The target is a YdcH family protein from Brevundimonas sp., or possibly one domain of it. Its site is mostly helical and rich in arginine, with scattered acidic and hydrophobic side chains.

Target sequence: NHRNVIPHGRHPGAQSTGPLDKEAQAMTIEARIRELGNRHRNLDTAIQKETTHPATDPLYLKSLKLRKLRLKEQIAGLERQSG

Starting antibody Fv: VH: EVQLVESGGGLVQPGGSLRLSCAASGFLIRRSPIHWVRQAPGKGLEWVAAIDPVDGSIYYADSVKGRFTISADTSKNTAYLQMNSLRAEDTAVYYCSRASPYEYLDVWGQGTLVTVSS VL: DIQMTQSPSSLSASVGDRVTITCRASQDISNFLAWYQQKPGKAPKLLIYSAAILESGVPSRFSGSRSGTDFTLTISSLQPEDFATYYCQQDYDYPYTFGQGTKVEIK

Modelled complex:
């Protein structure tokens, strides 16, 4: 559940309470972009680990690189919508 | 050869609990995201939850948040969906599926039926 | 949440007909859309991903296209095995919502 948790003091899916919904949604989108960025960095770590592994699995490495690319595309899309 | 097999479905009363299993063969679940998708009788598909064992990410549909828990046991190559506080509207065939690196669902199990009824 | 509005909900067609099914996303989702086929009593099967890329083993009579937030699945010449229900799904942002489905029936 931590993956959906909005940083400090907020829960995933925090309820809208009237006139502040746009500000709450903007904070949610910003928190989402940060979460995806953390996942992108975690994939970098996984790629480095697999690259240095004595028995590197090239199909797995390819899948990690594709997932990293997908996250970058997703982040870019969300950034465009927040701007 | 790549296969997912769901199990653990059955009849349960409202407010009850059930744990579904999704056993994988031909690939390692520690390397691929697993999703649960459900389909109520005569209705369309509804995405339920996802887990990514590589980085530990977990996501839920709003309709199940707080009641369902997705998890994975990589030593058994099996993902799970723990369903608590079940309601009549949770009645459905539950599918597990493997997500490609681009998040589309390329491998599906045959599903397990959960019926929530008094 | 991103809503996917699929149309029509059902259609009747003859073998050999050209069939077109559309999905509209409630916001920009880039090309993050997949199409699935489901036959009665069976699990869904992936047909197309990234809006237009055919999954391996899927016949070339299936194609997908995108115009803005409108996505189209086309079957150029309907075959008997194509009578099924078709679903679109966006995979742009959680929750990864499906369209309501289109049932393609024999006329």
């Amino acid at each position: 559940n931590h993956r959906n948790v909005i940083p400090h003091g907020r829960h995933p899916g925090a309820q809208s309470t009237g006139p502040l919904d746009k500000e709450a949604q903007a904070m949610t989108i910003e928190a989402r972009i940060r979460e995806l960025g953390n996942r992108h960095r975690n994939l970098d770590t996984a790629i480095q680990k697999e690259t240095t592994h004595p028995a590197t699995d090239p199909l797995y490495l390819k899948s990690l690189k594709l997932r990293k690319l997908r996250l970058k595309e997703q982040i870019a899309g969300l950034e465009r919508q927040s701007g | 050869e790549v296969q997912l097999v769901e199990s653990g479905g059955g009849l349960v009363q409202p407010g009850g609990s059930l744990r579904l299993s999704c056993a994988a063969s031909g690939f390692l679940i520690r390397r691929s995201p697993i999703h649960w998708v459900r389909q109520a009788p005569g209705k369309g598909l509804e995405w339920v939850a996802a887990i990514d064992p590589v980085d530990g990410s977990i996501y839920y549909a709003d309709s199940v948040k707080g009641r369902f828990t997705i998890s994975a046991d990589t030593s058994k190559n099996t993902a799970y969906l723990q369903m608590n506080s079940l309601r009549a509207e949770d009645t459905a065939v539950y599918y597990c599926s493997r997500a490609s690196p681009y998040e589309y669902l390329d491998v599906w199990g045959q599903g397990t039926l959960v019926t929530v009824s008094s | 949440d991103i809503q996917m509005t699929q149309s029509p909900s059902s259609l009747s067609a003859s073998v050999g007909d050209r069939v077109t099914i559309t999905c509209r996303a409630s916001q920009d989702i880039s090309n993050f859309l997949a199409w699935y086929q489901q036959k009665p009593g069976k699990a869904p099967k992936l047909l197309i991903y990234s809006a237009a890329i055919l999954e391996s083993g899927v016949p070339s009579r299936f194609s997908g296209s995108r115009s803005g937030t409108d996505f189209t699945l086309t079957i150029s010449s309907l075959q008997p095995e194509d009578f099924a229900t078709y679903y679109c799904q966006q995979d742009y942002d959680y929750p990864y919502t499906f369209g309501q489905g289109t049932k393609v029936e024999i006329k």

Binder residues are marked HC (heavy chain) or LC (light chain), and unmarked residues belong to the target. Numbering is sequential along each chain. All structures and effects on binding are a model's predictions, plausible but never measured.

At the start, HC CDR-H1 meets D57 and Y60, CDR-H2 meets E35, R39, N42 and R67, and CDR-H3 lies against S63, L66, R67 and R70. The LC loops cover R32 and the stretch from R70 to Q81.

## Variant 1

With HC Y59N, LC F32Y and LC Y94H, predicted affinity decreases. The shorter HC N59 loses the tyrosine's hydrogen bond and packing with E35. LC Y32 hydrogen-bonds to E73 but packs only on R70, and LC H94 grazes R39. The loss at E35 may contribute, and the starting design remains the running best.

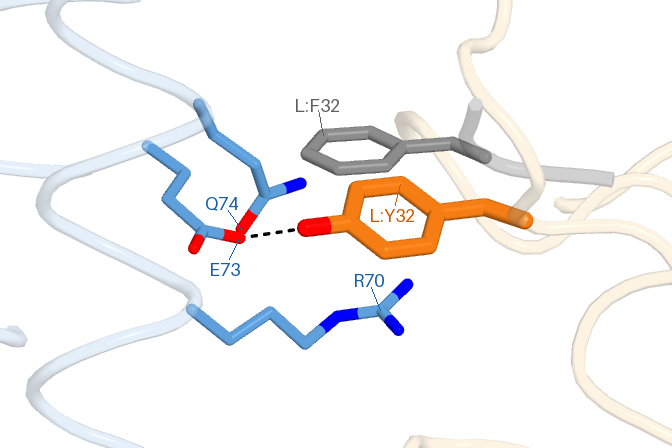
LC F32Y beside R70, E73 and Q74, with the old side chain gray, the new one orange and target residues blue. In every panel, a dashed line is a polar contact in that particular model; the text counts only contacts that most of the models share.

## Variant 2

HC D55I, HC I58M and HC Y102R together rank higher and become the running best. In CDR-H2, HC I55 gives up a salt bridge with R39 but packs on R39 and L43, suggesting that this patch suits a hydrophobic side chain. In CDR-H3, HC R102 trades packing on L66 and R70 for a salt bridge with E73, keeping its backbone hydrogen bond to R70. HC M58 makes no steady contact. The pose shifts, and no swap can be credited alone.

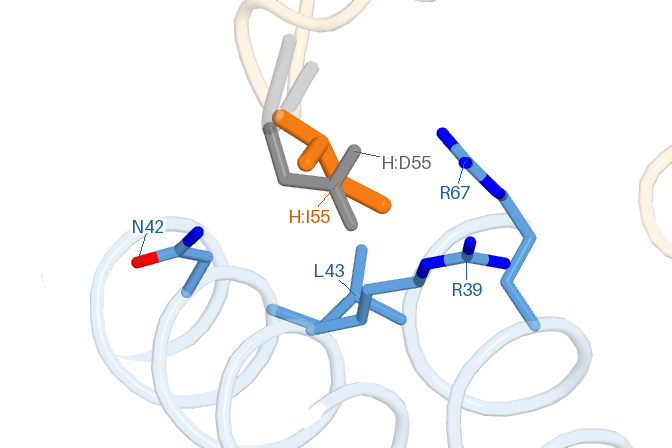
HC D55I with R39, N42, L43 and R67.

## Variant 3

The combination of HC R31F, HC P33G and HC P101Q is computed to be strongly unfavorable. No reliable pose emerges. HC R31 had paired with D57, and both prolines had packed on R67, so lost contacts and looser loops are possible causes.

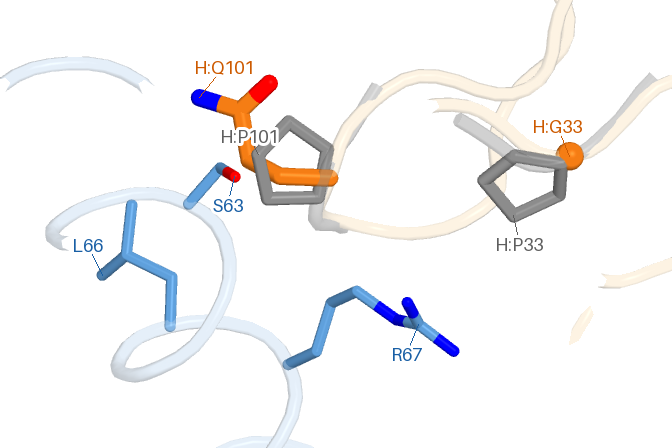
HC P101Q and HC P33G with S63, L66 and R67.

## Variant 4

Predicted affinity increases with HC R30W, HC V54A and LC Y92N. HC W30 packs on Y60, where the arginine had no steady contact, while HC A54 touches the target only lightly, as valine did. In CDR-L3, LC N92 keeps a backbone hydrogen bond to Q74 and adds hydrogen bonds with R32 and Q74. As the pose shifts, HC E103 pairs with R67 and LC D91 with R70. Both the aromatic packing and the polar network may help, and this variant becomes the running best.

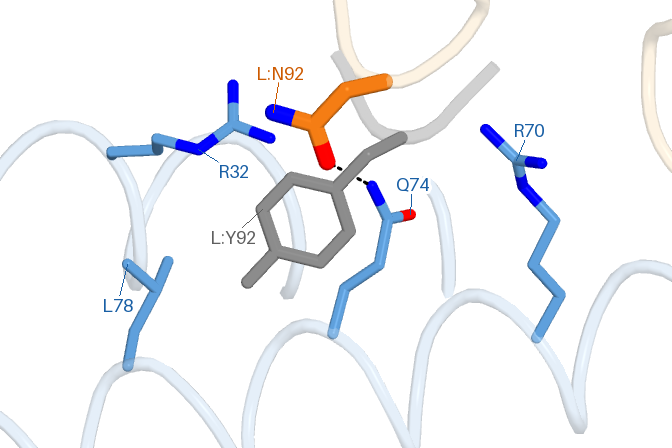
LC Y92N with R32, R70, Q74 and L78.

## Variant 5

A variant carrying HC R31K, HC Y59R and LC N92L ranks far lower. HC K31 preserves the contacts with D57 and Y60. HC R59 pairs with E35 but brings positive charge near R39. LC L92 packs on Q74 and L78, losing the asparagine's side-chain hydrogen bonds. Repulsion and a thinner polar network may outweigh the new contacts.

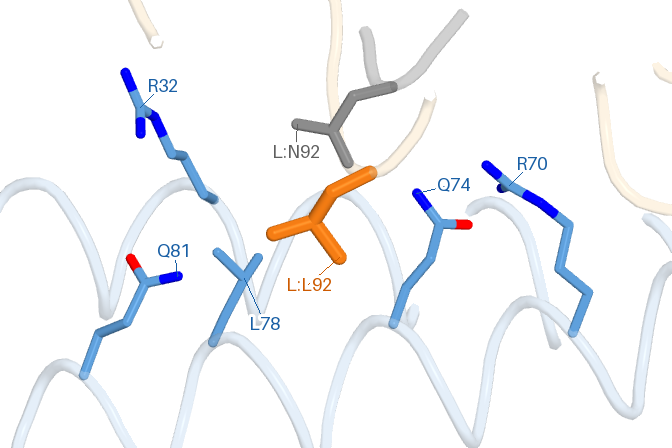
LC N92L with R32, R70, Q74, L78 and Q81.

## Variant 6

HC A54Y, HC S57G and LC D93S sharply decrease predicted affinity. The model cannot place this binder with confidence. Serine removes the charge that paired LC D93 with R32 and R39, and tyrosine may crowd the space HC A54 occupied near L43, Y60 and L64.

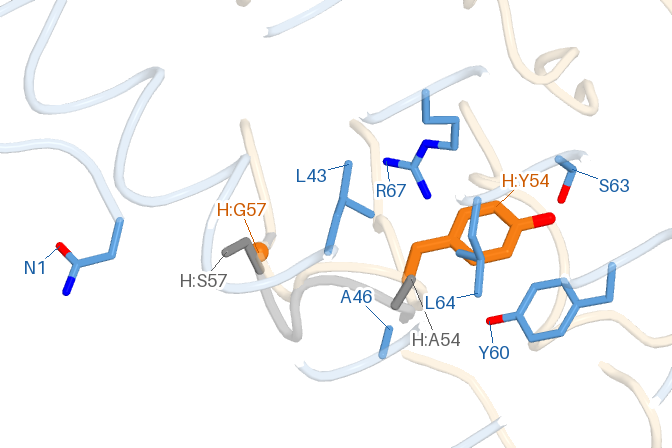
HC A54Y and HC S57G laid onto the earlier pose, with N1, L43, A46, Y60, S63, L64 and R67.

## Variant 7

Swapping in HC D52I, HC A54P and LC Y94R is computed to be highly unfavorable. The pose is uncertain, but isoleucine cannot replace the salt bridge from HC D52 to R67. Proline may distort CDR-H2, and LC R94 puts a positive charge where tyrosine had packed on R39.

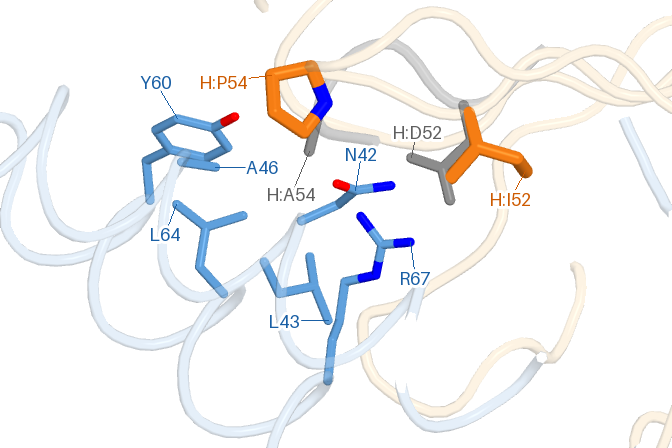
HC A54P and HC D52I laid onto the earlier pose, with N42, L43, A46, Y60, L64 and R67.

## Variant 8

HC R31F, HC I55N and LC N92Y rank much lower, with no dependable pose. Phenylalanine offers D57 no polar partner, and asparagine is probably a poorer match than HC I55 for L43. LC Y92 restores a residue that had lacked the hydrogen bonds to R32.

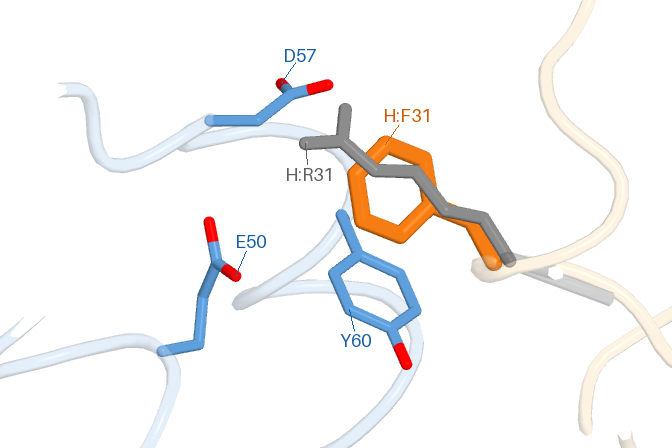
HC R31F laid onto the earlier pose, with E50, D57 and Y60.

## Variant 9

Predicted affinity falls steeply with HC D52Q, HC Y59H and LC Y94S. No convincing complex results. Glutamine is polar but lacks the charge that paired HC D52 with R67, and serine removes the LC Y94 ring that lay on R39. Either loss could matter.

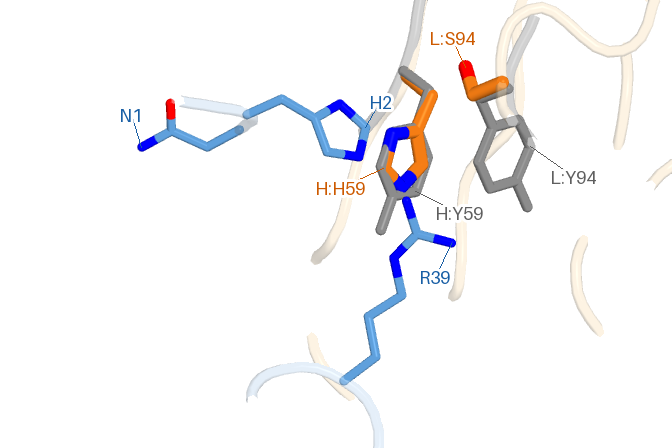
HC Y59H and LC Y94S laid onto the earlier pose, with N1, H2 and R39.

## Variant 10

Combining HC R31F and HC I55N with LC D91L also ranks far lower, leaving the pose unresolved. Leucine removes the charge that paired LC D91 with R70. Because both HC swaps appeared in variant 8, the cost of this third swap is unclear.

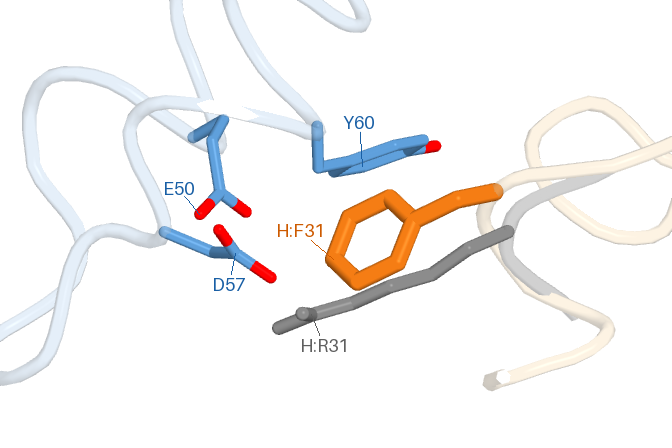
HC R31F laid onto the earlier pose, with E50, D57 and Y60.

## Variant 11

HC D52W, HC I55L and LC F32V are computed to be very unfavorable. In a shifted pose, HC W52 packs on L43 instead of pairing with R67, and HC L55 keeps N42 and L43 but loses R39. LC V32 only brushes R70, where phenylalanine had covered R70 and Q74. The new packing apparently cannot offset these losses.

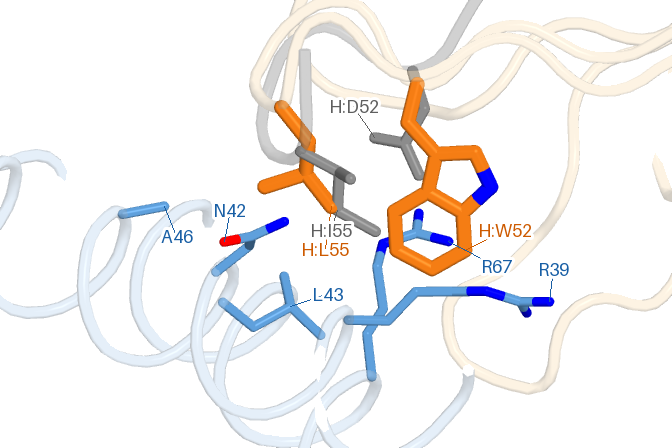
HC I55L and HC D52W with R39, N42, L43, A46 and R67.

## Variant 12

With HC E103K, LC F32W and LC D91H, the design ranks much lower and has no trustworthy pose. Two acids that had paired with R67 and R70 are gone, one replaced by a positive charge, which probably suits these arginines poorly. The effect of the bulkier LC W32 cannot be separated.

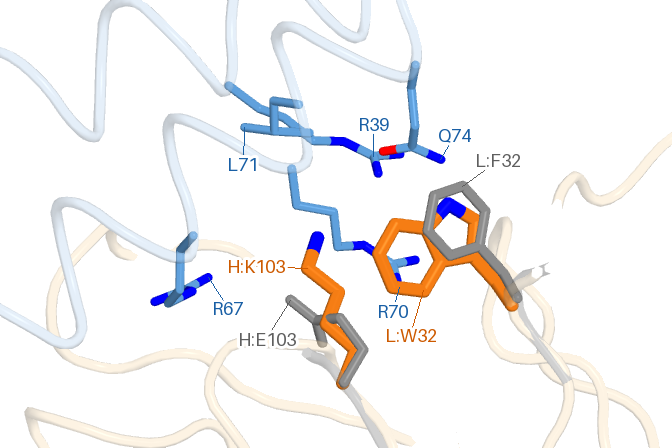
HC E103K and LC F32W laid onto the earlier pose, with R39, R67, R70, L71 and Q74.

## Variant 13

A large decrease in predicted affinity follows HC R31F, HC S57N and LC F32E. Placement is again uncertain. HC F31 cannot pair with D57, and LC E32 removes the ring that packed on R70 and Q74. HC S57 had no steady contact to lose.

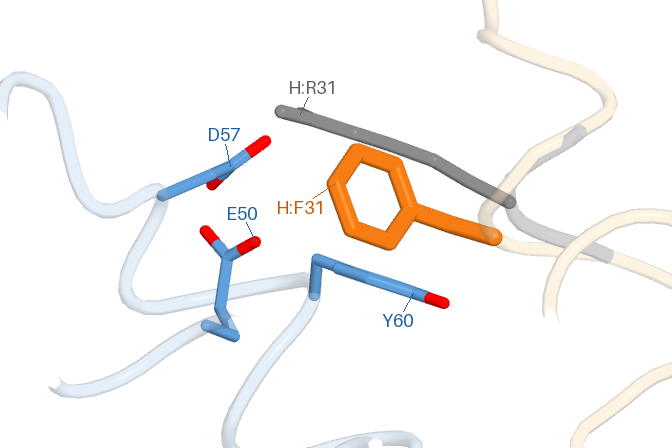
HC R31F laid onto the earlier pose, with E50, D57 and Y60.

## Variant 14

HC R31L, HC P101N and LC F32P rank far lower. The binder adopts a different pose in which none of the three makes steady contact. Their predecessors had held D57, Y60, S63, L66, R70 and Q74, so the swaps probably remove support across the site.

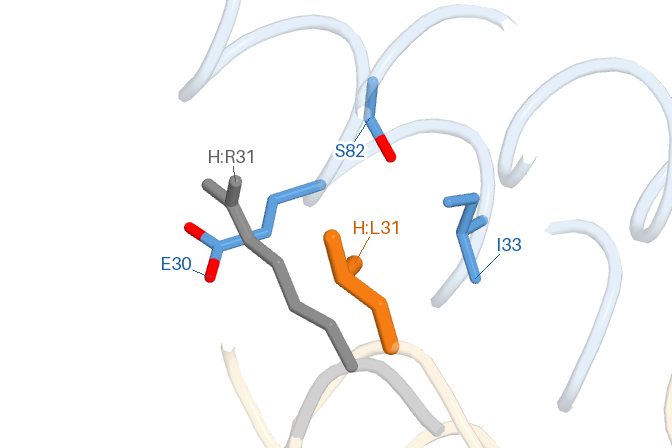
HC R31L with the old binder laid onto the new pose, showing E30, I33 and S82.

## Variant 15

The set HC D52L, HC Y59D and HC R102N is computed to be strongly unfavorable. HC L52 packs on R67 without a salt bridge, while HC N102 keeps the backbone hydrogen bond to R70. HC D59 gains a salt bridge with R39, but LC D93 loses its own as the pose shifts. All four replacements of HC D52 rank far lower, suggesting that its charge matters, although none is tested alone.

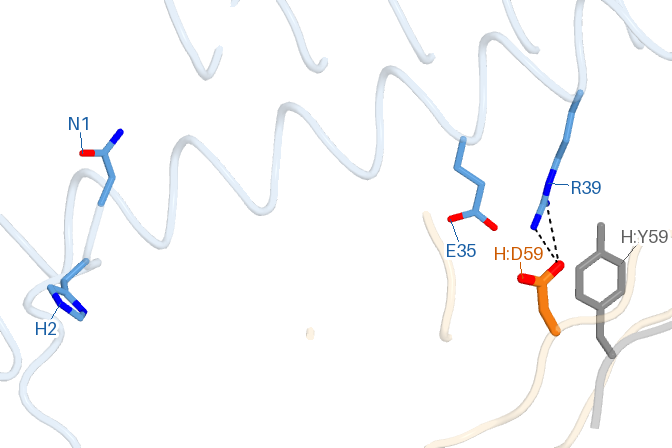
HC Y59D with N1, H2, E35 and R39.

## Variant 16

Predicted affinity decreases greatly with HC P33K, HC P101T and LC D93L. HC K33 still packs on R67 but sets like charges together, and HC T101 keeps S63 while losing L66. LC L93 packs on R32, L36 and L78 in place of salt bridges with R32 and R39. A poorer charge match is a plausible cause.

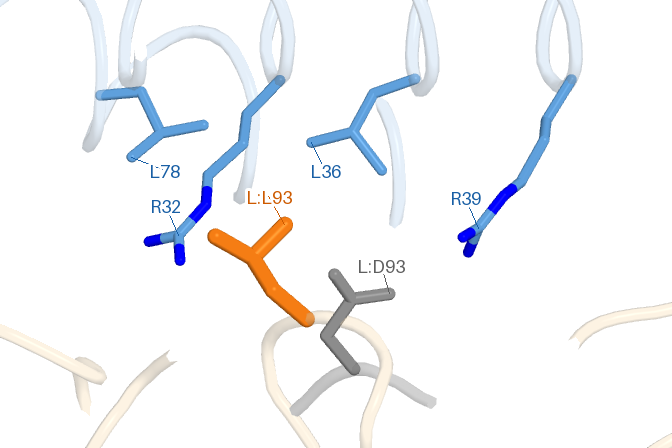
LC D93L with R32, L36, R39 and L78.

## Variant 17

HC R31Y, HC P53L and LC F32Y rank higher and become the running best. HC Y31 replaces the salt bridge to D57 with a hydrogen bond, keeps packing on D57 and Y60, and adds packing on L59 and a backbone hydrogen bond to S63. Its hydroxyl may supply what phenylalanine lacked, though the accompanying swaps differ. HC L53 makes no steady contact. LC Y32, also present in the lower-ranked variant 1, packs on R70 and Q74 as phenylalanine did. The pose shifts, and HC E103 loses its salt bridge with R67.

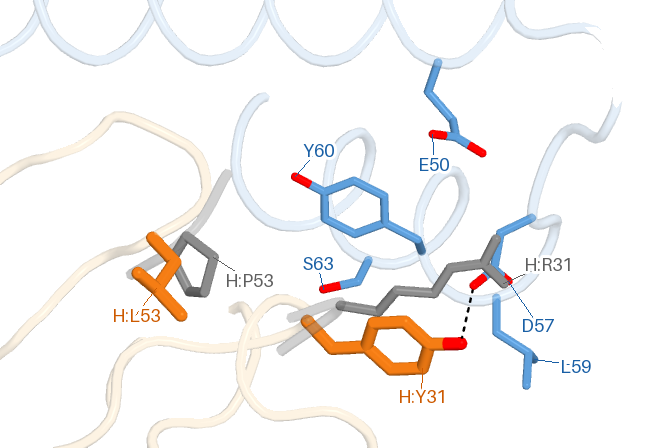
HC R31Y and HC P53L with E50, D57, L59, Y60 and S63.

## What the predictions favor

Variant 17 is the overall best, carrying the swaps of variants 2, 4 and 17. It ranks far higher than the start, and its interface is predicted with confidence.

Final design: VH: EVQLVESGGGLVQPGGSLRLSCAASGFLIWYSPIHWVRQAPGKGLEWVAAIDLAIGSMYYADSVKGRFTISADTSKNTAYLQMNSLRAEDTAVYYCSRASPREYLDVWGQGTLVTVSS VL: DIQMTQSPSSLSASVGDRVTITCRASQDISNYLAWYQQKPGKAPKLLIYSAAILESGVPSRFSGSRSGTDFTLTISSLQPEDFATYYCQQDNDYPYTFGQGTKVEIK

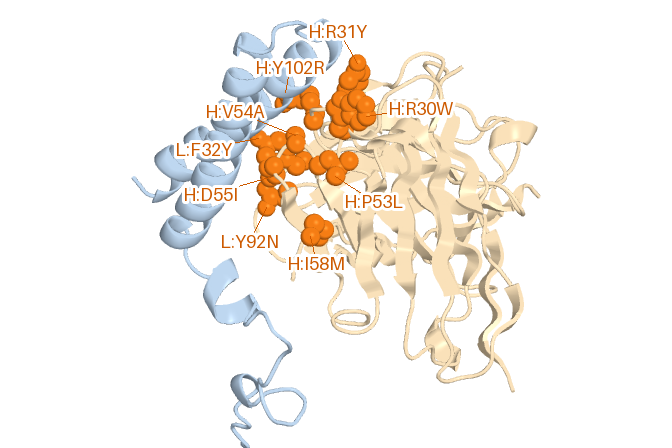
The final complex, with the target pale blue, the binder pale orange and side chains that differ from the start as orange spheres.

The predictions favor acids facing the target's arginines: HC D52 at R67, LC D91 at R70 and LC D93 at R32. HC R102 supplies the opposite pairing at E73, and the small polar LC N92 hydrogen-bonds with R32 and Q74.

Aromatic side chains are favored around these polar contacts. HC W30 and HC Y31 cover Y60, with the tyrosine also bonding to D57, while LC Y32 lies on R70 and Q74, and LC Y94 on R39. Hydrophobic HC I55 suits the patch at L43, a small HC A54 fits against Y60, and HC P33 and HC P101 pack on R67.

The predictions argue against removing those acids, placing positive charge beside R39 or R67, replacing the two packing prolines, or losing the ring at LC position 32. Because every variant combines three swaps, these preferences remain inferences from groups of changes.